Side-chain replacements in an antibody Fv against a Rop family protein

Target, a bacterial Rop family plasmid primer RNA-binding protein: METEDTKAKLKKLNAQATGLKMDLHDLAEDLPTGWERIREVAEKTYQAYHDLDALRKQMAEADG

Starting Fv: VH: EVKLEESGGGLVQPGGSMKLSCAASGFTFSDARMNWVRQSPEKGLEWVAEIRTKEDNYAIYYAESVKERFTILRDDSKSSVYLQMNSLRAEDTGIYYCSRNPYNPDTGDYNILDVWGAGTTVTVSS VL: DIQMTQSPTSLSASVGETVTITCRTSENIEEMLTWYQQKQGKSPQVLVYNADILEDGVPSRFSGSGSGTQYSLKINSLQPEDFGTYYCQHLYGTPYTFGGGTKLEIK

Modelled complex:
Amino acid sequence: METEDTKAKLKKLNAQATGLKMDLHDLAEDLPTGWERIREVAEKTYQAYHDLDALRKQMAEADG
Amino acid sequence: EVKLEESGGGLVQPGGSMKLSCAASGFTFSDARMNWVRQSPEKGLEWVAEIRTKEDNYAIYYAESVKERFTILRDDSKSSVYLQMNSLRAEDTGIYYCSRNPYNPDTGDYNILDVWGAGTTVTVSS
Amino acid sequence: DIQMTQSPTSLSASVGETVTITCRTSENIEEMLTWYQQKQGKSPQVLVYNADILEDGVPSRFSGSGSGTQYSLKINSLQPEDFGTYYCQHLYGTPYTFGGGTKLEIK
């Protein structure tokens, strides 16, 4: 069903976003080492949370 | 077949030094984050250190209990990770496991220590 | 550091019973939790990762659940080969701390 496929997609996006959040956190803890990667990691993290938020809004609209 | 094999353990006096090795095969070693985990009857399982990949500028993280005494190293050309242990204490006695973290943020792979070696025993005793 | 509180510390149960082991965390770990089984003399083996995903080759009588700060491993219809020690671990940023373990003895 579309709802079960959407739940599986949400689970994967959430795991990806959480992993990137923790990569960003760990990068910050190691600064100044790795400062060259700040923009790259932040952009990936932003995109993951943007996609996660979009999917959650889509699911809330379908429930409504 | 993904395989990890630790070596280099043995008996050492307090204050001494020892270097552990872990040889890897069956996967693209340079893409994997590599970890050491140790085990003792008193403390159970205890994560020790992680060394990350070239993409992560080889970032290294240690448990507080071993920081400044242990050094994790990798040699991607030999598909190997090492643990240099200095200023050893009785509390460092245990079985040391090497483990792989296949995490890749680009593909959505999970953070997991999915493959473990059989371990190598370190005994720190007078 | 995220504290991992595993209970019970030890457990005796009969073949055929259902048992549940819990792992509580001091912070939300967003389901980044792995359950391991360790048989005596062997390295740990993954049972469940990301809180509820069963590792390939693990019997379906094992299942994981939970979210936030509370997680459980359930073993239905306990078998003699399930004797051993069980550990939880979070992988929500370093340090990747483990629970204290649960020793499961079969009556």

The site was largely helical, with lysines at one end (K11), small and nonpolar residues in the middle (A15, T18, G19, L20, M22), and then the acidic D23 and D26. K21, R37 and K44 offered further positive charges. All structures and changes in binding were computed, and none was measured. Binder residues carry VH or VL and are numbered sequentially along each chain, while unprefixed residues belong to the target. Each variant was made from the incumbent, the best design at that point, and compared with it.

1. Relative to the starting design, VL N50K+Y92D made the Fv a far poorer predicted binder. VL Y92, in CDR-L3, had packed against T18 and M22 and hydrogen-bonded to K21, while VL N50, in CDR-L2, had only grazed K11. The variant could not be placed reliably on the target. Losing the aromatic ring and putting a lysine near K11 were both plausible causes, but were not separated.

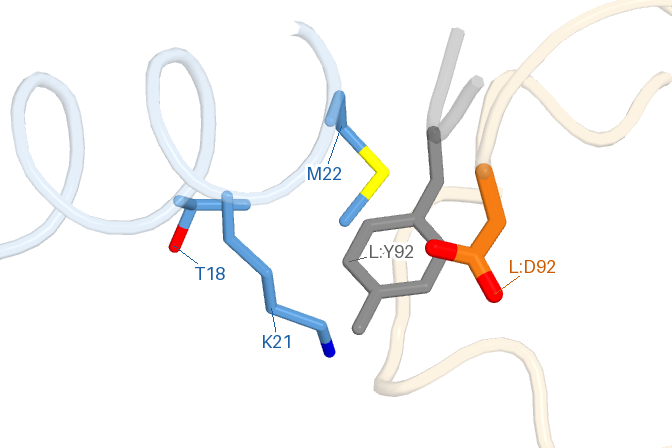
VL Y92D with target T18, K21 and M22, showing the old side chain in gray, the new one in orange and the target's residues in blue. These views use one predicted model apiece and draw its polar contacts as dashes; only those that persist from model to model count as bonds in the text.

2. VH Y103K left the Fv a weaker binder in the prediction. This CDR-H3 tyrosine had lain against G19 and D23, hydrogen-bonding to D23 and to the backbone of G19 and L20. No dependable bound structure emerged with lysine. Although it could in principle pair with D23, a flexible chain was probably a poor substitute for a flat ring over the surface left open by a glycine.

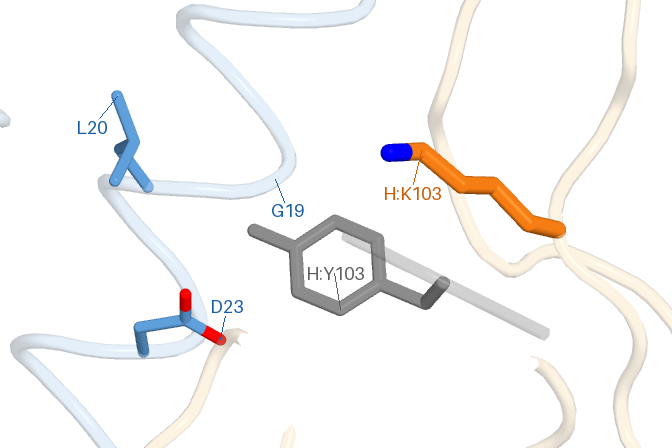
VH Y103K with target G19, L20 and D23.

3. Introducing VH E55A left the predicted affinity about unchanged. The CDR-H2 glutamate had formed a salt bridge with K44 but also sat near the like-charged E40. Alanine gave up both interactions and kept the backbone hydrogen bond to R37, so attraction and repulsion may have roughly cancelled. The starting design remained the incumbent.

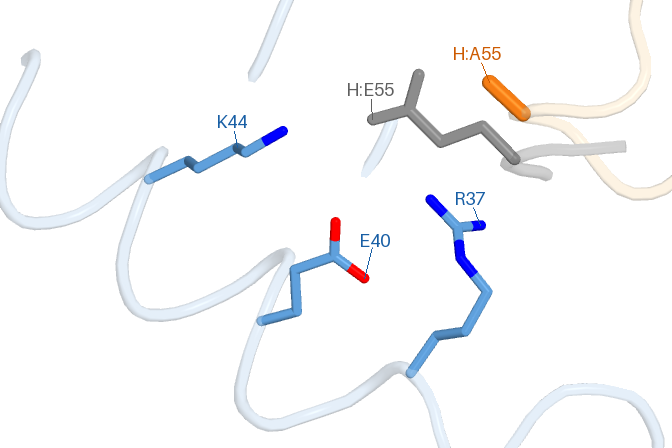
VH E55A with target R37, E40 and K44.

4. With VH R52K, the Fv was predicted to bind about as tightly as the incumbent. Lysine reproduced the CDR-H2 arginine's salt bridges to D23 and D26, suggesting that either positive side chain could serve here. VH Y103 meanwhile traded its hydrogen bond to D23 for one to the Q16 backbone. The replacement was not kept.

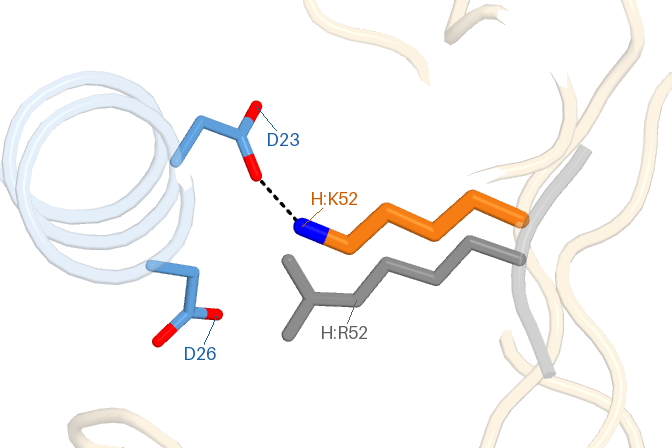
VH R52K with target D23 and D26.

5. Carrying VL G93Y, the modelled complex appeared more stable. The CDR-L3 glycine had scarcely reached M22 and D26, whereas tyrosine packed against M22 and H25. Covering a methionine and a histidine with an aromatic ring apparently outweighed the loss of the hydrogen bond between VL Y92 and K21. This variant became the incumbent.

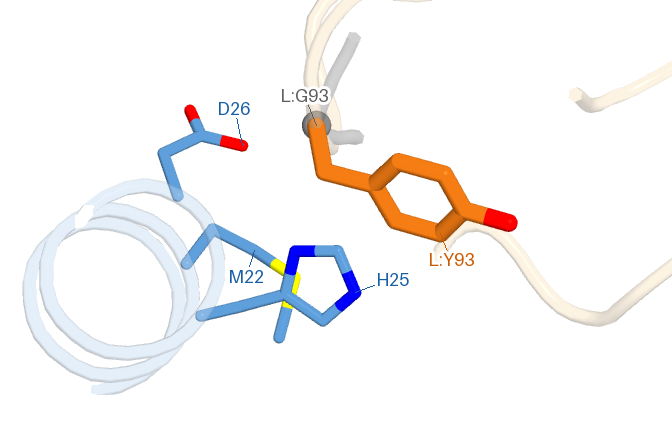
VL G93Y with target M22, H25 and D26.

6. VH R33G+VL D52S made the Fv a much poorer predicted binder than the incumbent. VH R33, in CDR-H1, had formed a salt bridge with D23, and VL D52, in CDR-L2, one with K11. With both charges removed, the Fv had no well-defined placement. The two pairs may have anchored separate parts of the site, though their individual shares were unknown.

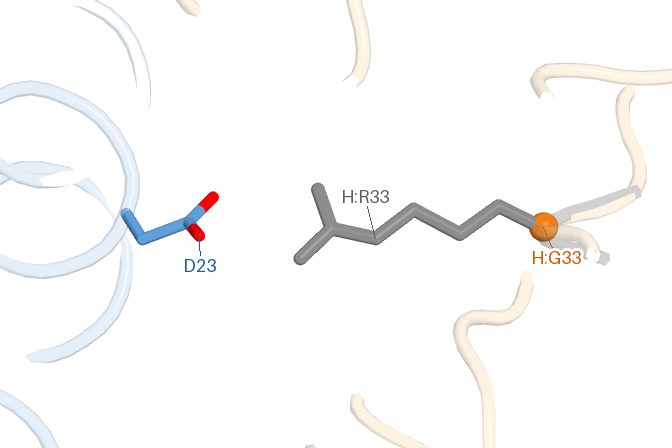
VH R33G with target D23, the variant laid onto the earlier design's pose.

7. VH D109T left the Fv a stronger binder by prediction. The CDR-H3 aspartate had made no consistent contact with the target, and threonine only brushed K12, so the contacts did not explain the gain. A neutral side chain might be cheaper to shield from water at the edge of an interface. The replacement was carried forward.

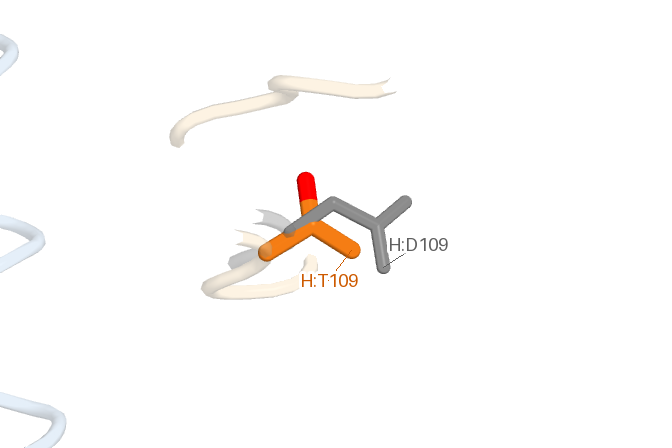
VH D109T, with no target residue close enough to be drawn.

8. Introducing VL Y93G decreased the predicted affinity. Returning to glycine removed the packing on M22 and H25, and the adjacent VL T94 lost its hydrogen bonds and packing with D26. VL Y92 regained its hydrogen bond to K21, apparently too little compensation. This supported the value of a ring at VL position 93, and the tyrosine stayed.

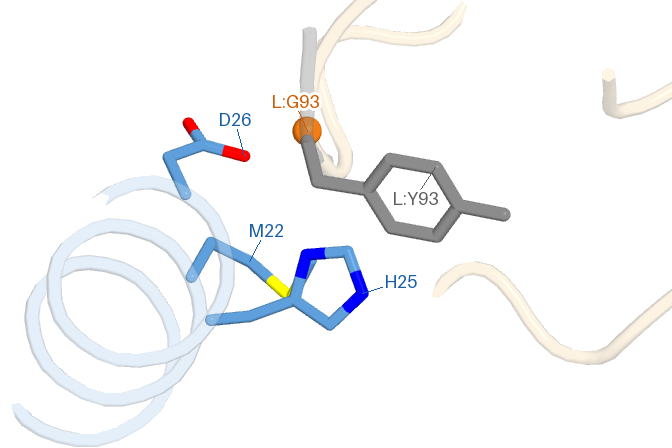
VL Y93G with target M22, H25 and D26.

9. With VH E55K, the Fv was expected to bind more loosely. The glutamate's salt bridge to K44 and its clash of charge with E40 both disappeared, and lysine made only a backbone hydrogen bond to R37. Since alanine had been tolerated earlier, the missing salt bridge seemed an insufficient explanation. More likely, a positive charge was unwelcome near R37 and K44.

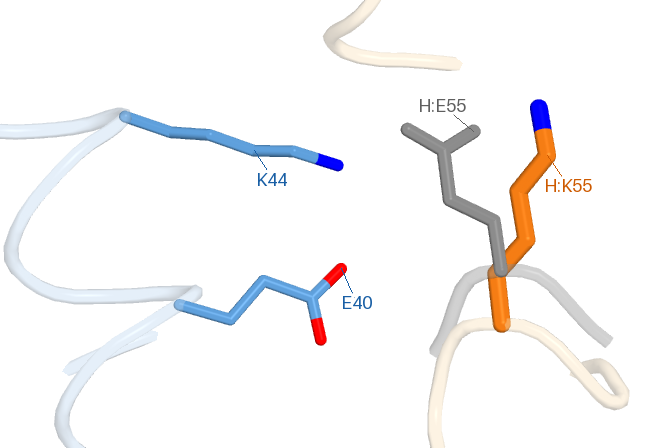
VH E55K with target E40 and K44.

10. Carrying VH G108A+VL Y93F, the computed complex appeared more stable than the incumbent. Phenylalanine packed on M22 and H25 as tyrosine had. In CDR-H3, VH G108 had lightly touched K12 and Q16, while alanine made no lasting contact. Elsewhere, VH T109 settled against A15 and Q16, and the framework residue VH Y61 gained a hydrogen bond to D30. The salt bridge from VH R52 to D23 was lost, as were hydrogen bonds from VH Y103 to the L20 backbone and from the VH P105 backbone to Q16. This variant alone could not apportion the gain, and both replacements entered the new incumbent.

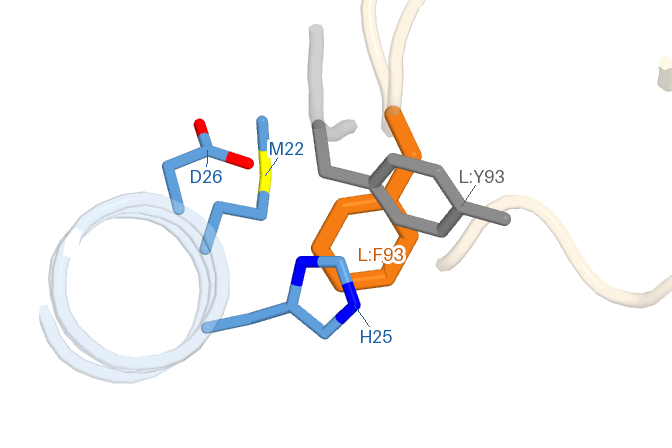
VL Y93F with target M22, H25 and D26.

11. Relative to the incumbent, VH Y110E+VL L91Y made the Fv a far poorer predicted binder. VH Y110, in CDR-H3, had packed on A15, and VL L91, in CDR-L3, had just reached M22. Neither new side chain held a contact. VH A108 now packed on K12, but VH T109 left A15 and Q16, and VH Y61 lost D30. A carboxylate poorly suited to the nonpolar A15, a bulkier ring disturbing the loops, or both could have been responsible.

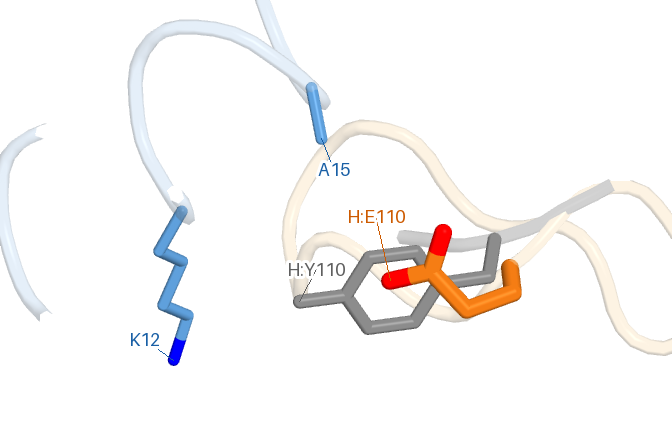
VH Y110E with target K12 and A15.

12. VH R52K+VL F93Y left the Fv a weaker predicted binder. Lysine paired with D23 where arginine had paired with D26, and tyrosine retained the packing on M22 and H25. VH D56 came close to the like-charged D23, while hydrogen bonds from VH Y61 to D30 and from VH Y103 to the G19 backbone were among those lost. The earlier tolerance of lysine cast suspicion on the tyrosine, without settling the matter.

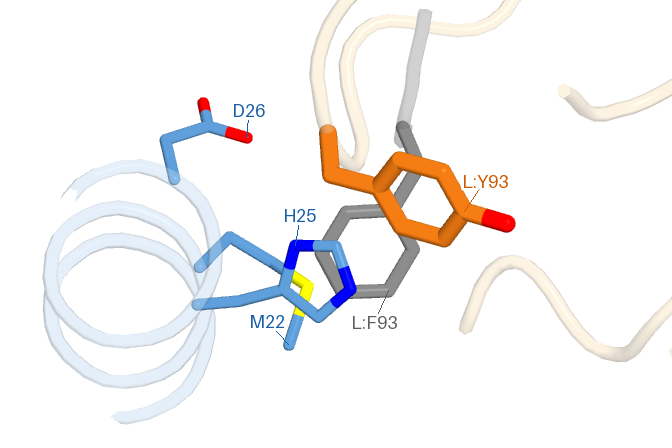
VL F93Y with target M22, H25 and D26.

13. Introducing VH N111H+VL F93Y lowered the computed affinity. In CDR-H3, a faint contact of asparagine with M22 gave way to an equally faint one of histidine with G19. Tyrosine still covered M22 and H25. VH R52 regained D23, but VH D56 again approached that aspartate, VH Y61 lost D30, and VH Y103 lost its hydrogen bonds to G19 and D23. The histidine's own effect could not be isolated.

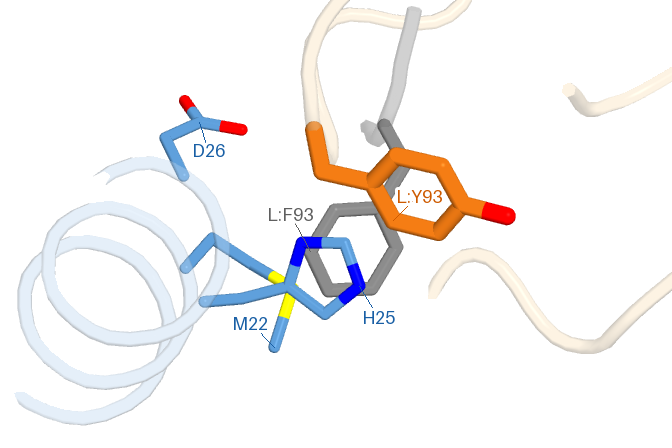
VL F93Y with target M22, H25 and D26.

14. With VH N111G, the Fv was predicted to bind much more loosely. The asparagine's marginal contact with M22 seemed too small to account for this. However, VH T109 also lost its packing on A15 and Q16, VH Y61 lost D30, and VH D56 drew near D23. The asparagine may have supported the shape of CDR-H3, which a flexible glycine could not maintain.

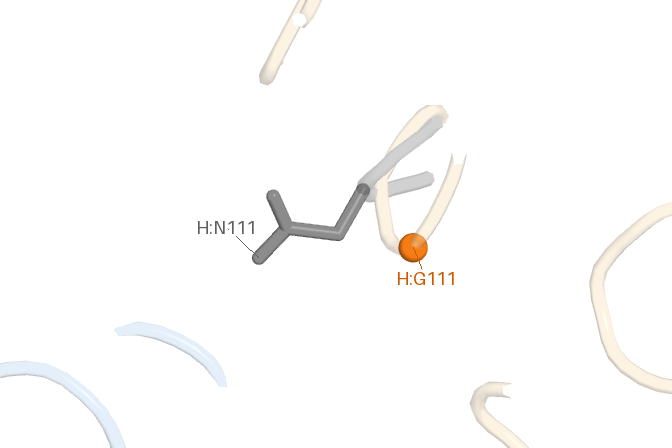
VH N111G, the old binder laid onto the new pose, with no target residue close enough to be drawn.

15. Carrying VL F93Y alone, the modelled complex appeared less stable. Both rings packed on M22 and H25, so the difference lay in one hydroxyl, which may have been awkward to accommodate there. As in variant 13, VH R52 regained D23, VH D56 approached it, and VH Y61 and VH Y103 lost hydrogen bonds. This showed that phenylalanine contributed to variant 10, and that its reversal could explain the setbacks in variants 12 and 13.

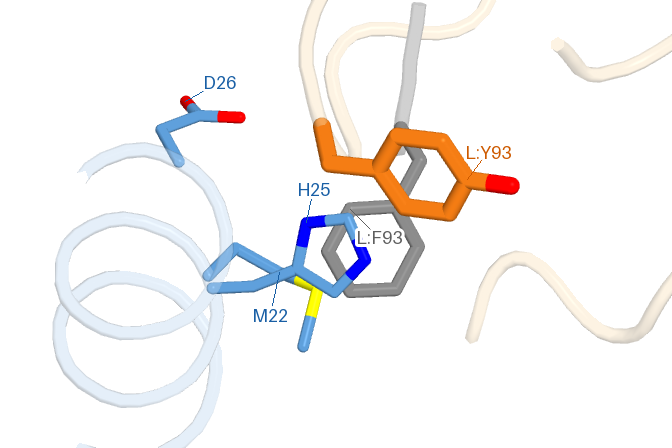
VL F93Y with target M22, H25 and D26.

16. VL I53D made the Fv a far poorer predicted binder than the incumbent. The CDR-L2 isoleucine had packed against K11, and aspartate formed a salt bridge with it instead. VH N111 gained packing on M22, but VL Y92 lost T18, VH T109 lost Q16 and VH Y61 lost D30. With VL D52 already available to pair with K11, a second carboxylate probably added less than the nonpolar contact had provided.

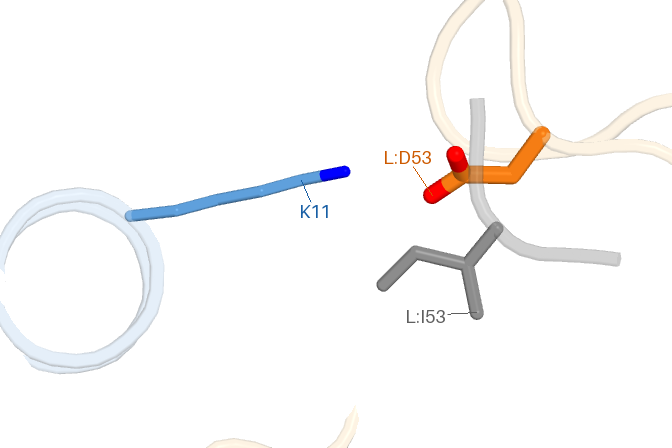
VL I53D with target K11.

The best design overall was variant 10, which differed from the start by VH G108A+D109T and VL G93F. It was predicted to bind far better than the starting Fv, with an interface modelled at moderate confidence.

Final Fv: VH: EVKLEESGGGLVQPGGSMKLSCAASGFTFSDARMNWVRQSPEKGLEWVAEIRTKEDNYAIYYAESVKERFTILRDDSKSSVYLQMNSLRAEDTGIYYCSRNPYNPDTATYNILDVWGAGTTVTVSS VL: DIQMTQSPTSLSASVGETVTITCRTSENIEEMLTWYQQKQGKSPQVLVYNADILEDGVPSRFSGSGSGTQYSLKINSLQPEDFGTYYCQHLYFTPYTFGGGTKLEIK

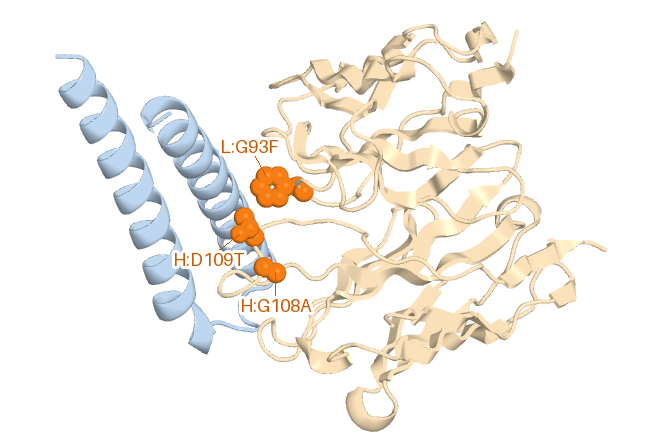
The whole final complex, with the target in pale blue, the binder in pale orange and the side chains that differ from the start as orange spheres.

The predictions favored aromatic and nonpolar cover along the middle of the site. VL position 93 did best with phenylalanine against M22 and H25, followed by tyrosine and then glycine. Tyrosine was preferred to lysine at VH 103 over G19 and D23, isoleucine to aspartate at VL 53 against K11, and threonine to aspartate at VH 109, where it ended up against K12, A15 and Q16. VL Y92 on T18, K21 and M22 and VH Y110 on A15 also looked worth keeping, although each was replaced only as part of a pair.

Around this core, the models favored complementary charges: VH R33 and VH R52 facing D23 and D26, and VL D52 facing K11. VH R33 and VL D52 were only removed together, and lysine could stand in at VH 52 in the starting design. VH position 55 tolerated glutamate or alanine. The predictions argued against lysine at VH 55, glycine at VH 111, and trading established packing for a charged side chain, even where a new salt bridge could form.